# Fitting a minibinder to a response regulator

The binder covers a surface of helices, strands and loops on a response regulator from Asticcacaulis sp., where hydrophobic side chains lie among charged ones. Every structure and binding effect here comes from computation, not from measurement.

Target sequence: MQSPETNKSREVTRAGTLRVLIVDDDASCANGLAEAIEEAGAATKVCLHAAGALTAMRVFRPDLILLDLEMPDLSGFDIASTIRTMMWMNSTKLIAISGHNDEAARRSSAKAGFDLHLSKPIKLSLLEDILDLSRAMTNGTRPVVA

Starting binder, 69 residues: MLSQKEMIEKLEELAKKFDKVDKKSEEAKQLFVEAFDLFFKVQREIGLSQENPEKGIKILASMLKKAQN

Backbone model:
């Protein structure tokens, strides 16, 4: 898995734990996802309102964001579009979560800059696969401490 | 959809090449990275109009699990 020549000069080792931000106004759903993700060995932060999500991104610095599209205070699409204007978030994976998985919703997710669109409820095995892939790609850029 | 179908076929081709190489090798790593980048490039450029994101994710995850075991 590890490249023999990733970065030889000076690198900052990331925390060994994948960081997952969950933005969903349904506290039961958000906390359930957080519990499952923490059982899989990742760190979580939950935002129940879109208003705090951008601040949480700056403070928590997530590797992966699970973003509910159906929130009352701000569209998940608007948040995603804003994230994609931020160059420092380019490597962060953004996953849309929706109770509706029709083709129009999926096309809108792609236009807004989501990397994946998943329907609720999210299969545990798929979530675990996504976490594993996210860890593998994050570790592939892991700094070498001199 | 045509571009999603082509992407899955290319991922399967990369996975077959991956199966034939030493999983600790640089070639295996390059094949996995190539597959990963292909999947997410297509998702971002063409859109997520199909449910087959799960199939692509499963192919990538299978490759990764083989490298880790």
């Amino acid at each position: 898995m590890q490249s023999p020549e990733t970065n030889k000069s000076r690198e900052v080792t990331r925390a060994g734990t994948l960081r997952v931000l969950i933005v969903d106004d349904d506290a039961s759903c958000a906390n359930g996802l957080a519990e499952a993700i923490e059982e899989a060995g990742a760190a979580t932060k939950v935002c129940l309102h879109a208003a705090g999500a951008l601040t949480a991104m700056r403070v928590f610095r997530p590797d992966l964001i699970l973003l509910d599209l159906e929130m009352p205070d701000l569209s998940g699409f608007d948040i995603a579009s804003t994230i994609r204007t931020m160059m420092w978030m380019n490597s962060t994976k953004l996953i849309a979560i929706s109770g509706h998985n029709d083709e129009a919703a999926r096309r809108s997710s792609a236009k807004a800059g989501f990397d994946l669109h998943l329907s609720k409820p999210i299969k545990l095995s798929l979530l675990e696969d996504i976490l594993d892939l996210s860890r593998a790609m994050t570790n592939g850029t892991r700094p070498v401490v001199a | 959809m045509l571009s999603q179908k082509e992407m899955i076929e290319k991922l399967e081709e990369l996975a077959k090449k991956f199966d034939k190489v030493d999983k600790k090798s640089e070639e295996a790593k390059q094949l996995f990275v190539e597959a990963f980048d292909l999947f997410f490039k297509v998702q971002r450029e063409i859109g997520l109009s199909q449910e087959n994101p799960e199939k692509g994710i499963k192919i990538l995850a299978s490759m990764l699990k083989k490298a880790q075991n």

The binder's second helix initially lies against target Lys93, Asp115, Leu116 and Met137, and its third runs along target Leu126, Asp129 and Leu133. Each round makes replacements in the working design, the best binder so far, and is judged against it.

## 1. What happens with tyrosine in place of Phe36 and asparagine in place of Ser49?

The pair is predicted to strengthen binding, and both replacements enter the working design. Tyr36 rests against target Lys93 and Met137 as phenylalanine did, while adding a polar hydroxyl. In the binder's loop, Ser49 only grazed the target and Asn49 makes no lasting contact. These contacts leave the gain unexplained.

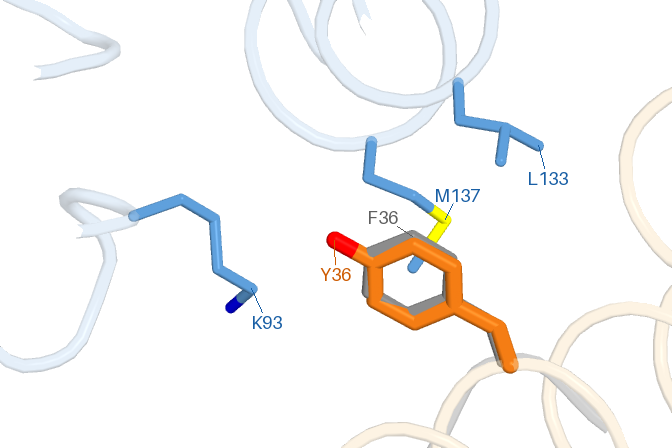
Tyrosine in place of Phe36 near target Lys93, Leu133 and Met137, with the old side chain gray, the new one orange and target residues blue. Throughout, dashed lines are the polar contacts of just the one model drawn; the text goes by what most predictions agree on, which may be fewer bonds.

## 2. How does the design fare with leucine in place of Phe40 and tyrosine in place of Pro53?

It ranks worse. Phe40 lay against target Lys93, Asp115 and Leu116, whereas leucine only brushes Asp115. Tyr53 reaches further than proline, meeting target Arg106 and hydrogen-bonding to the backbone of His117. However, the binder shifts and its Phe32, Tyr36 and Phe39 each lose a contact, which may outweigh the additions.

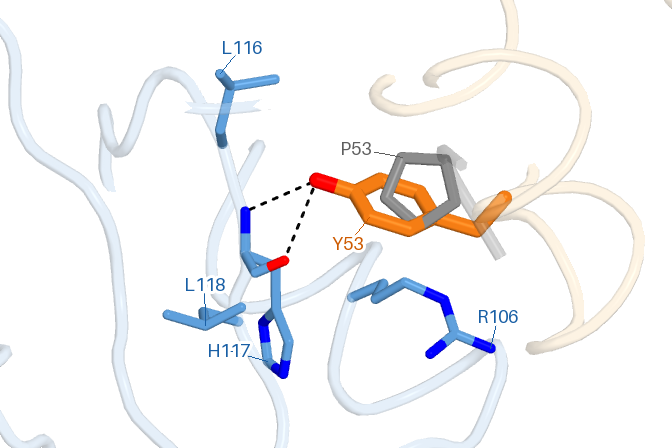
Tyrosine in place of Pro53, with target Arg106, Leu116, His117 and Leu118.

## 3. What about glutamate in place of Tyr36 and phenylalanine in place of Glu51?

This version comes out far behind in the prediction. Glu36 forms a salt bridge with target Arg142 but gives up the ring's packing on Lys93 and Met137. Phe51 loses glutamate's faint contacts and finds no stable partner. The binder moves, and its Phe32 and Phe40 lose contacts too, so the salt bridge seems a poor trade.

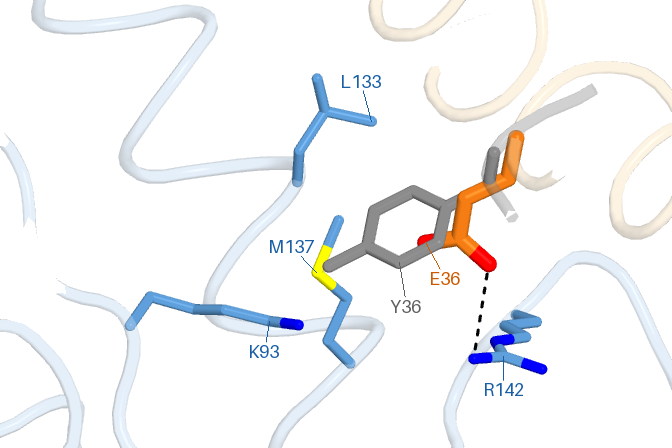
Glutamate in place of Tyr36, with target Lys93, Leu133, Met137 and Arg142.

## 4. What follows from phenylalanine in place of Tyr36 and leucine in place of Phe40?

Together they are computed to be unfavorable. Phe36 keeps tyrosine's partners, but Leu40 holds only target Lys93, letting go of Asp115 and Leu116. Reduced coverage at position 40 is a plausible cause, though the missing hydroxyl may also matter.

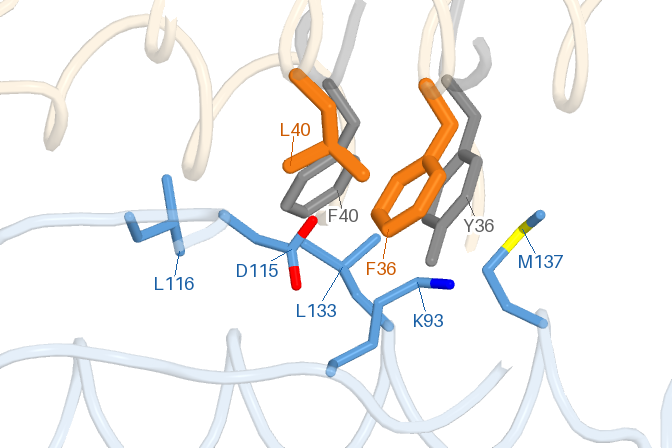
Phenylalanine in place of Tyr36 and leucine in place of Phe40, with target Lys93, Asp115, Leu116 and Met137.

## 5. What does glycine in place of Tyr36 do?

It is predicted to weaken binding. Without a side chain, this position loses target Lys93 and scarcely reaches Met137. The binder's Phe40 picks up Met137, apparently without making up for the ring. Glycine also tends to destabilize helices.

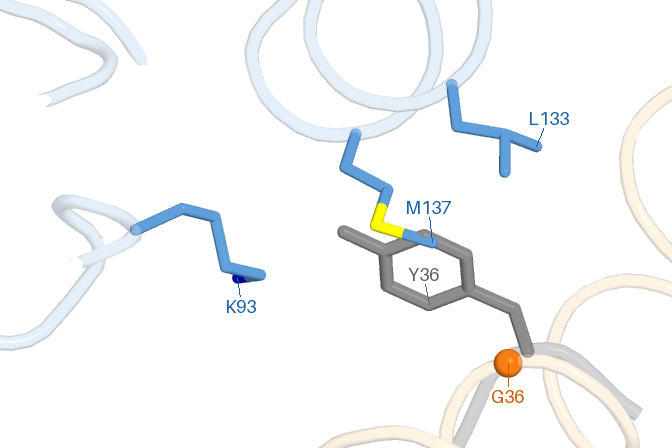
Glycine in place of Tyr36, with target Lys93, Leu133 and Met137.

## 6. How does glutamine in place of Glu26 compare?

The ranking is essentially unchanged, so glutamate stays. Neither side chain holds a contact with the target, which probably explains why removing this charge from the second helix matters little.

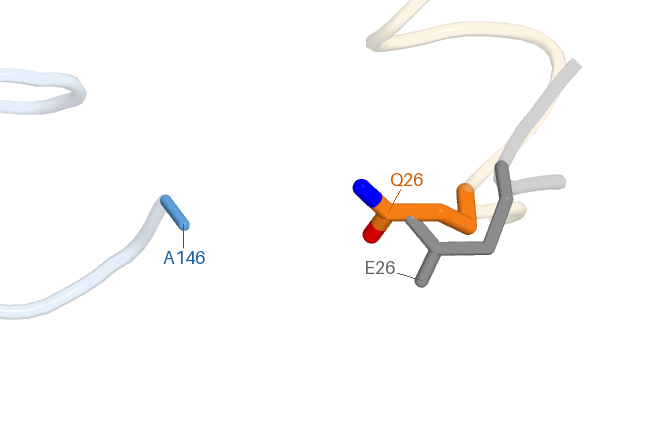
Glutamine in place of Glu26, with target Ala146.

## 7. What is the effect of valine in place of Phe40?

The design ranks far worse. Valine keeps none of the ring's contacts with target Lys93, Asp115 and Leu116, and the binder's Tyr36 loses Lys93 as well. This lone replacement suggests that position 40 needs size and reach as well as hydrophobicity.

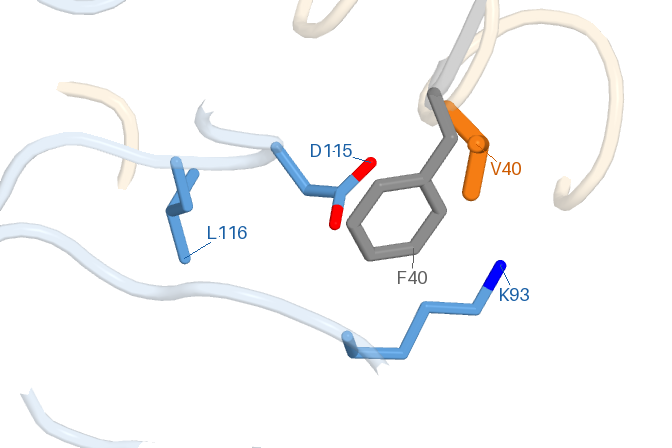
Valine in place of Phe40, with target Lys93, Asp115 and Leu116.

## 8. What comes of leucine in place of both Glu26 and Glu54?

Predicted binding weakens. Position 26 remains away from the target. Leu54 still lies against target Leu126 but cannot form glutamate's salt bridge with Lys123. That lost charge pair is the likelier cause, although the two replacements are not separated.

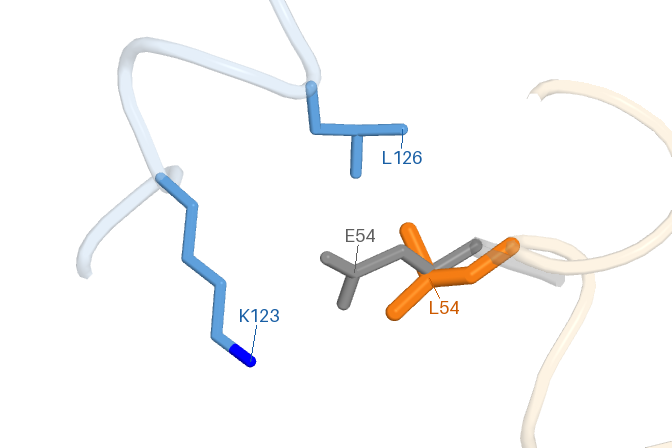
Leucine in place of Glu54, with target Lys123 and Leu126.

## 9. How does tryptophan in place of Phe39 fare?

It comes out behind in the prediction. Phenylalanine sat against target Leu116, which the larger ring hardly reaches, and neighboring Phe40 loses target Asp115. The extra bulk may fit poorly here.

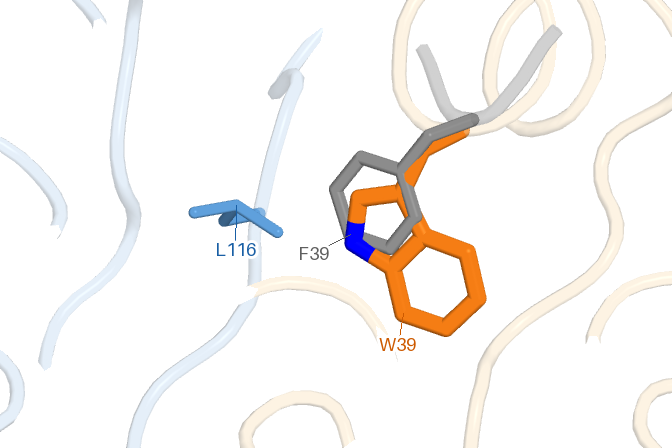
Tryptophan in place of Phe39, with target Leu116.

## 10. And leucine in place of Phe39?

The prediction is about level, and phenylalanine is retained. Leucine loses target Leu116, but the binder's loop gains contacts: Leu48 meets target Arg106, and Asn49 hydrogen-bonds to Arg106 and Ser109. These may offset the loss.

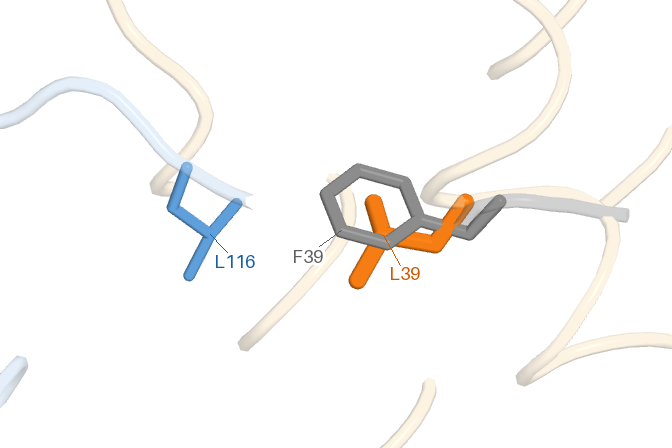
Leucine in place of Phe39, with target Leu116.

## 11. What happens with glutamate in place of Arg44 and tryptophan in place of Leu48?

The pair ranks about the same and is not kept. Reversing the charge at position 44 removes a salt bridge with target Asp115. Trp48 settles against target Arg107, where leucine only skimmed Arg106, and the binder's Asn49 gains packing. The effects may cancel, or each may be small.

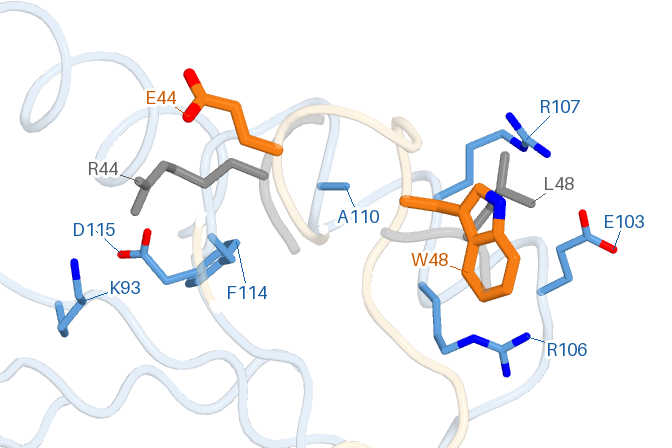
Tryptophan in place of Leu48 and glutamate in place of Arg44, with target Arg106, Arg107 and Asp115.

## 12. What about asparagine in place of Val33 and tryptophan in place of Gln50?

Predicted binding hardly changes, and neither is adopted. Position 33 has no lasting target contact either way. Trp50, like glutamine, only grazes target Arg106, now brushing His117 too, so its large ring seems to find little to cover.

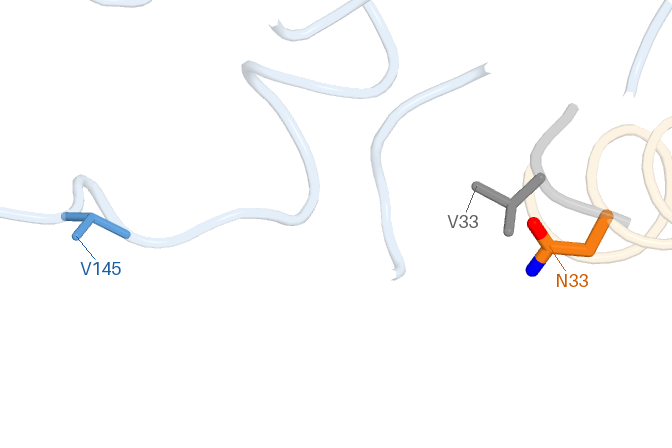
Asparagine in place of Val33, with target Val145.

## 13. What does arginine in place of Lys65 do?

It is computed to be favorable and joins the working design. Both side chains form a salt bridge from the third helix to target Asp129. Arginine's broad guanidinium group may engage the carboxylate better, though the unchanged pairing does not establish this.

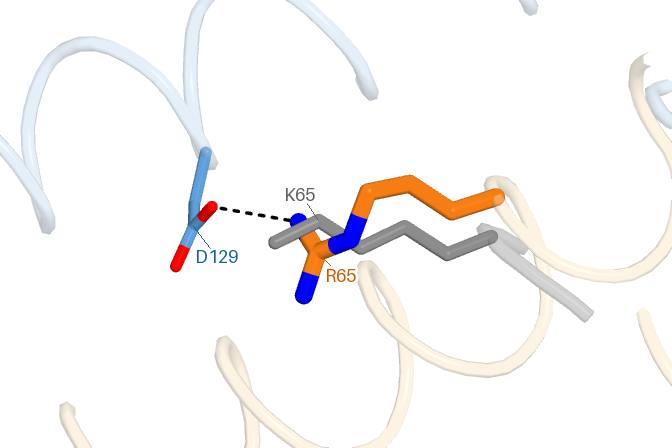
Arginine in place of Lys65, with target Asp129.

## 14. What follows from asparagine in place of Gln43 and isoleucine in place of Pro53?

The design ranks better, and both are carried forward. Both old residues leaned on target Leu116. Now Asn43 hydrogen-bonds to the backbone of target Asp115, Ile53 packs against target Leu118, and the binder's Gln50 bonds to the backbone of target Ser119. A short amide and a branched hydrocarbon appear to suit the target's strand and its adjoining loop, but neither can be credited alone.

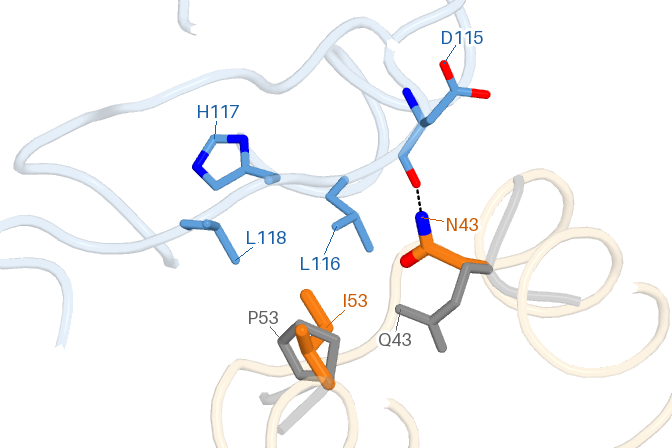
Isoleucine in place of Pro53 and asparagine in place of Gln43, with target Asp115, Leu116 and Leu118.

## 15. How does serine in place of Asn49 compare?

The two are roughly tied in the prediction, so asparagine stays. Each makes only glancing contact with target Arg106. This hints that Tyr36 supplied the gain in round 1, although the design has changed since then.

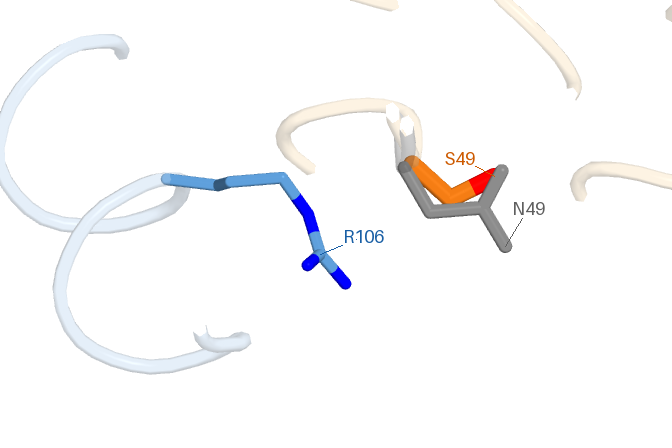
Serine in place of Asn49, with target Arg106.

## 16. What comes of serine in place of Asn49 with isoleucine in place of Leu60?

The ranking barely moves, and the working design stands. Ser49 again only brushes target Arg106, while Ile60 takes over leucine's packing against target Leu133. Either hydrophobic shape appears acceptable there.

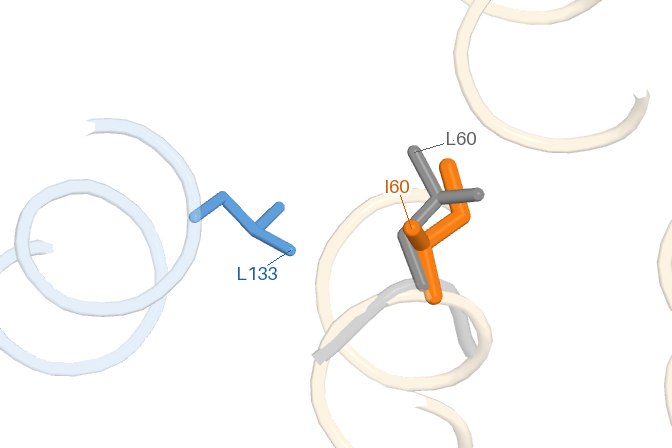
Isoleucine in place of Leu60, with target Leu133.

## 17. What is the effect of valine in place of Asn43 and glutamine in place of Gly47?

The combination is predicted to weaken binding. Valine meets target Leu116 but cannot make asparagine's hydrogen bond to Asp115. Gln47 keeps glycine's backbone bond to target Arg106 and adds packing on Arg106, Arg107 and Ala110, while the binder's Ile53 loses target Leu118. The two contacts lost, both gained in round 14, may matter more than the added packing.

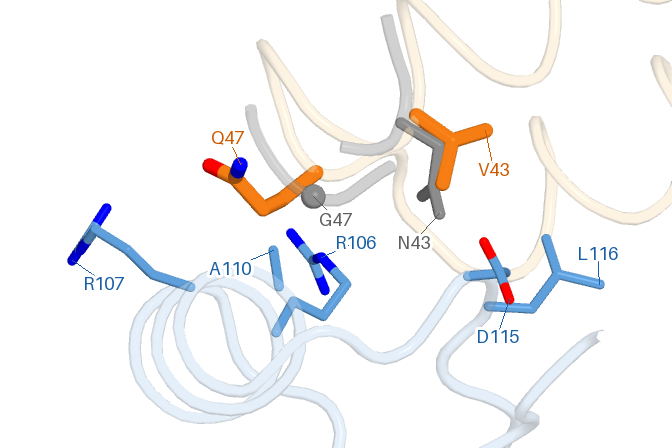
Glutamine in place of Gly47 and valine in place of Asn43, with target Arg106, Arg107, Ala110, Asp115 and Leu116.

## 18. How does the design fare with leucine in place of Ile57 and phenylalanine in place of Arg65?

It ranks worse. Leu57 keeps target Leu126 but trades Asp129 and Leu133 for Ile130. Arg65, by now bridging target Asp129 and Asp132, gives way to an uncharged ring with no stable contact. Losing those salt bridges probably hurts, though the repacking may contribute.

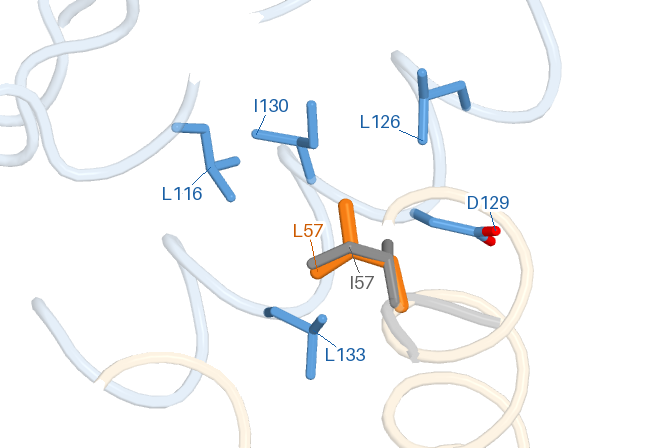
Leucine in place of Ile57, with target Leu126, Asp129, Ile130 and Leu133.

## What does this target want from a binder?

The best design is the one from round 14, carrying Tyr36, Asn43, Asn49, Ile53 and Arg65. It ranks far better than the start, and its interface is predicted with confidence.

Final binder: MLSQKEMIEKLEELAKKFDKVDKKSEEAKQLFVEAYDLFFKVNREIGLNQENIEKGIKILASMLRKAQN

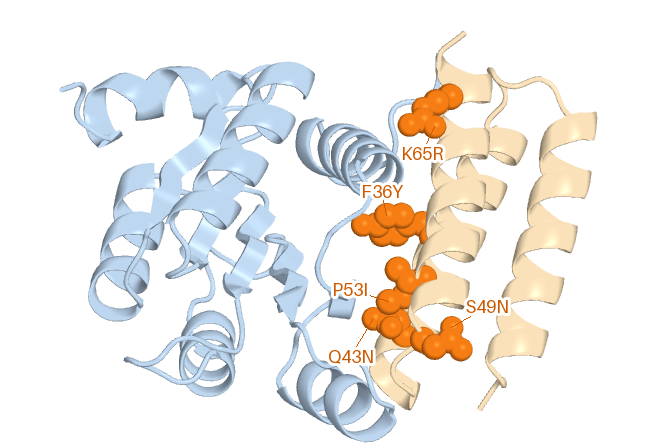
The final complex, with the target pale blue, the binder pale orange and side chains that differ from the start as orange spheres.

On the binder's second helix, the predictions favor aromatic rings: tyrosine at 36 against target Met137, and phenylalanine at 40 over target Asp115 and Leu116. They also favor Asn43, bonded to the target backbone, together with Ile53 on target Leu118. Along the third helix, hydrophobic residues at 57, 60 and 64 cover target Leu133, flanked by complementary charges: Glu54 for target Lys123, and Arg65 for target Asp129 and Asp132.

The predictions argue against shrinking position 40, removing the ring at 36 or enlarging 39 to tryptophan. Designs with hydrophobic residues at 43, 54 or 65 also fall behind, though each carries a second replacement. Position 49 and the charge at 26 appear to matter little.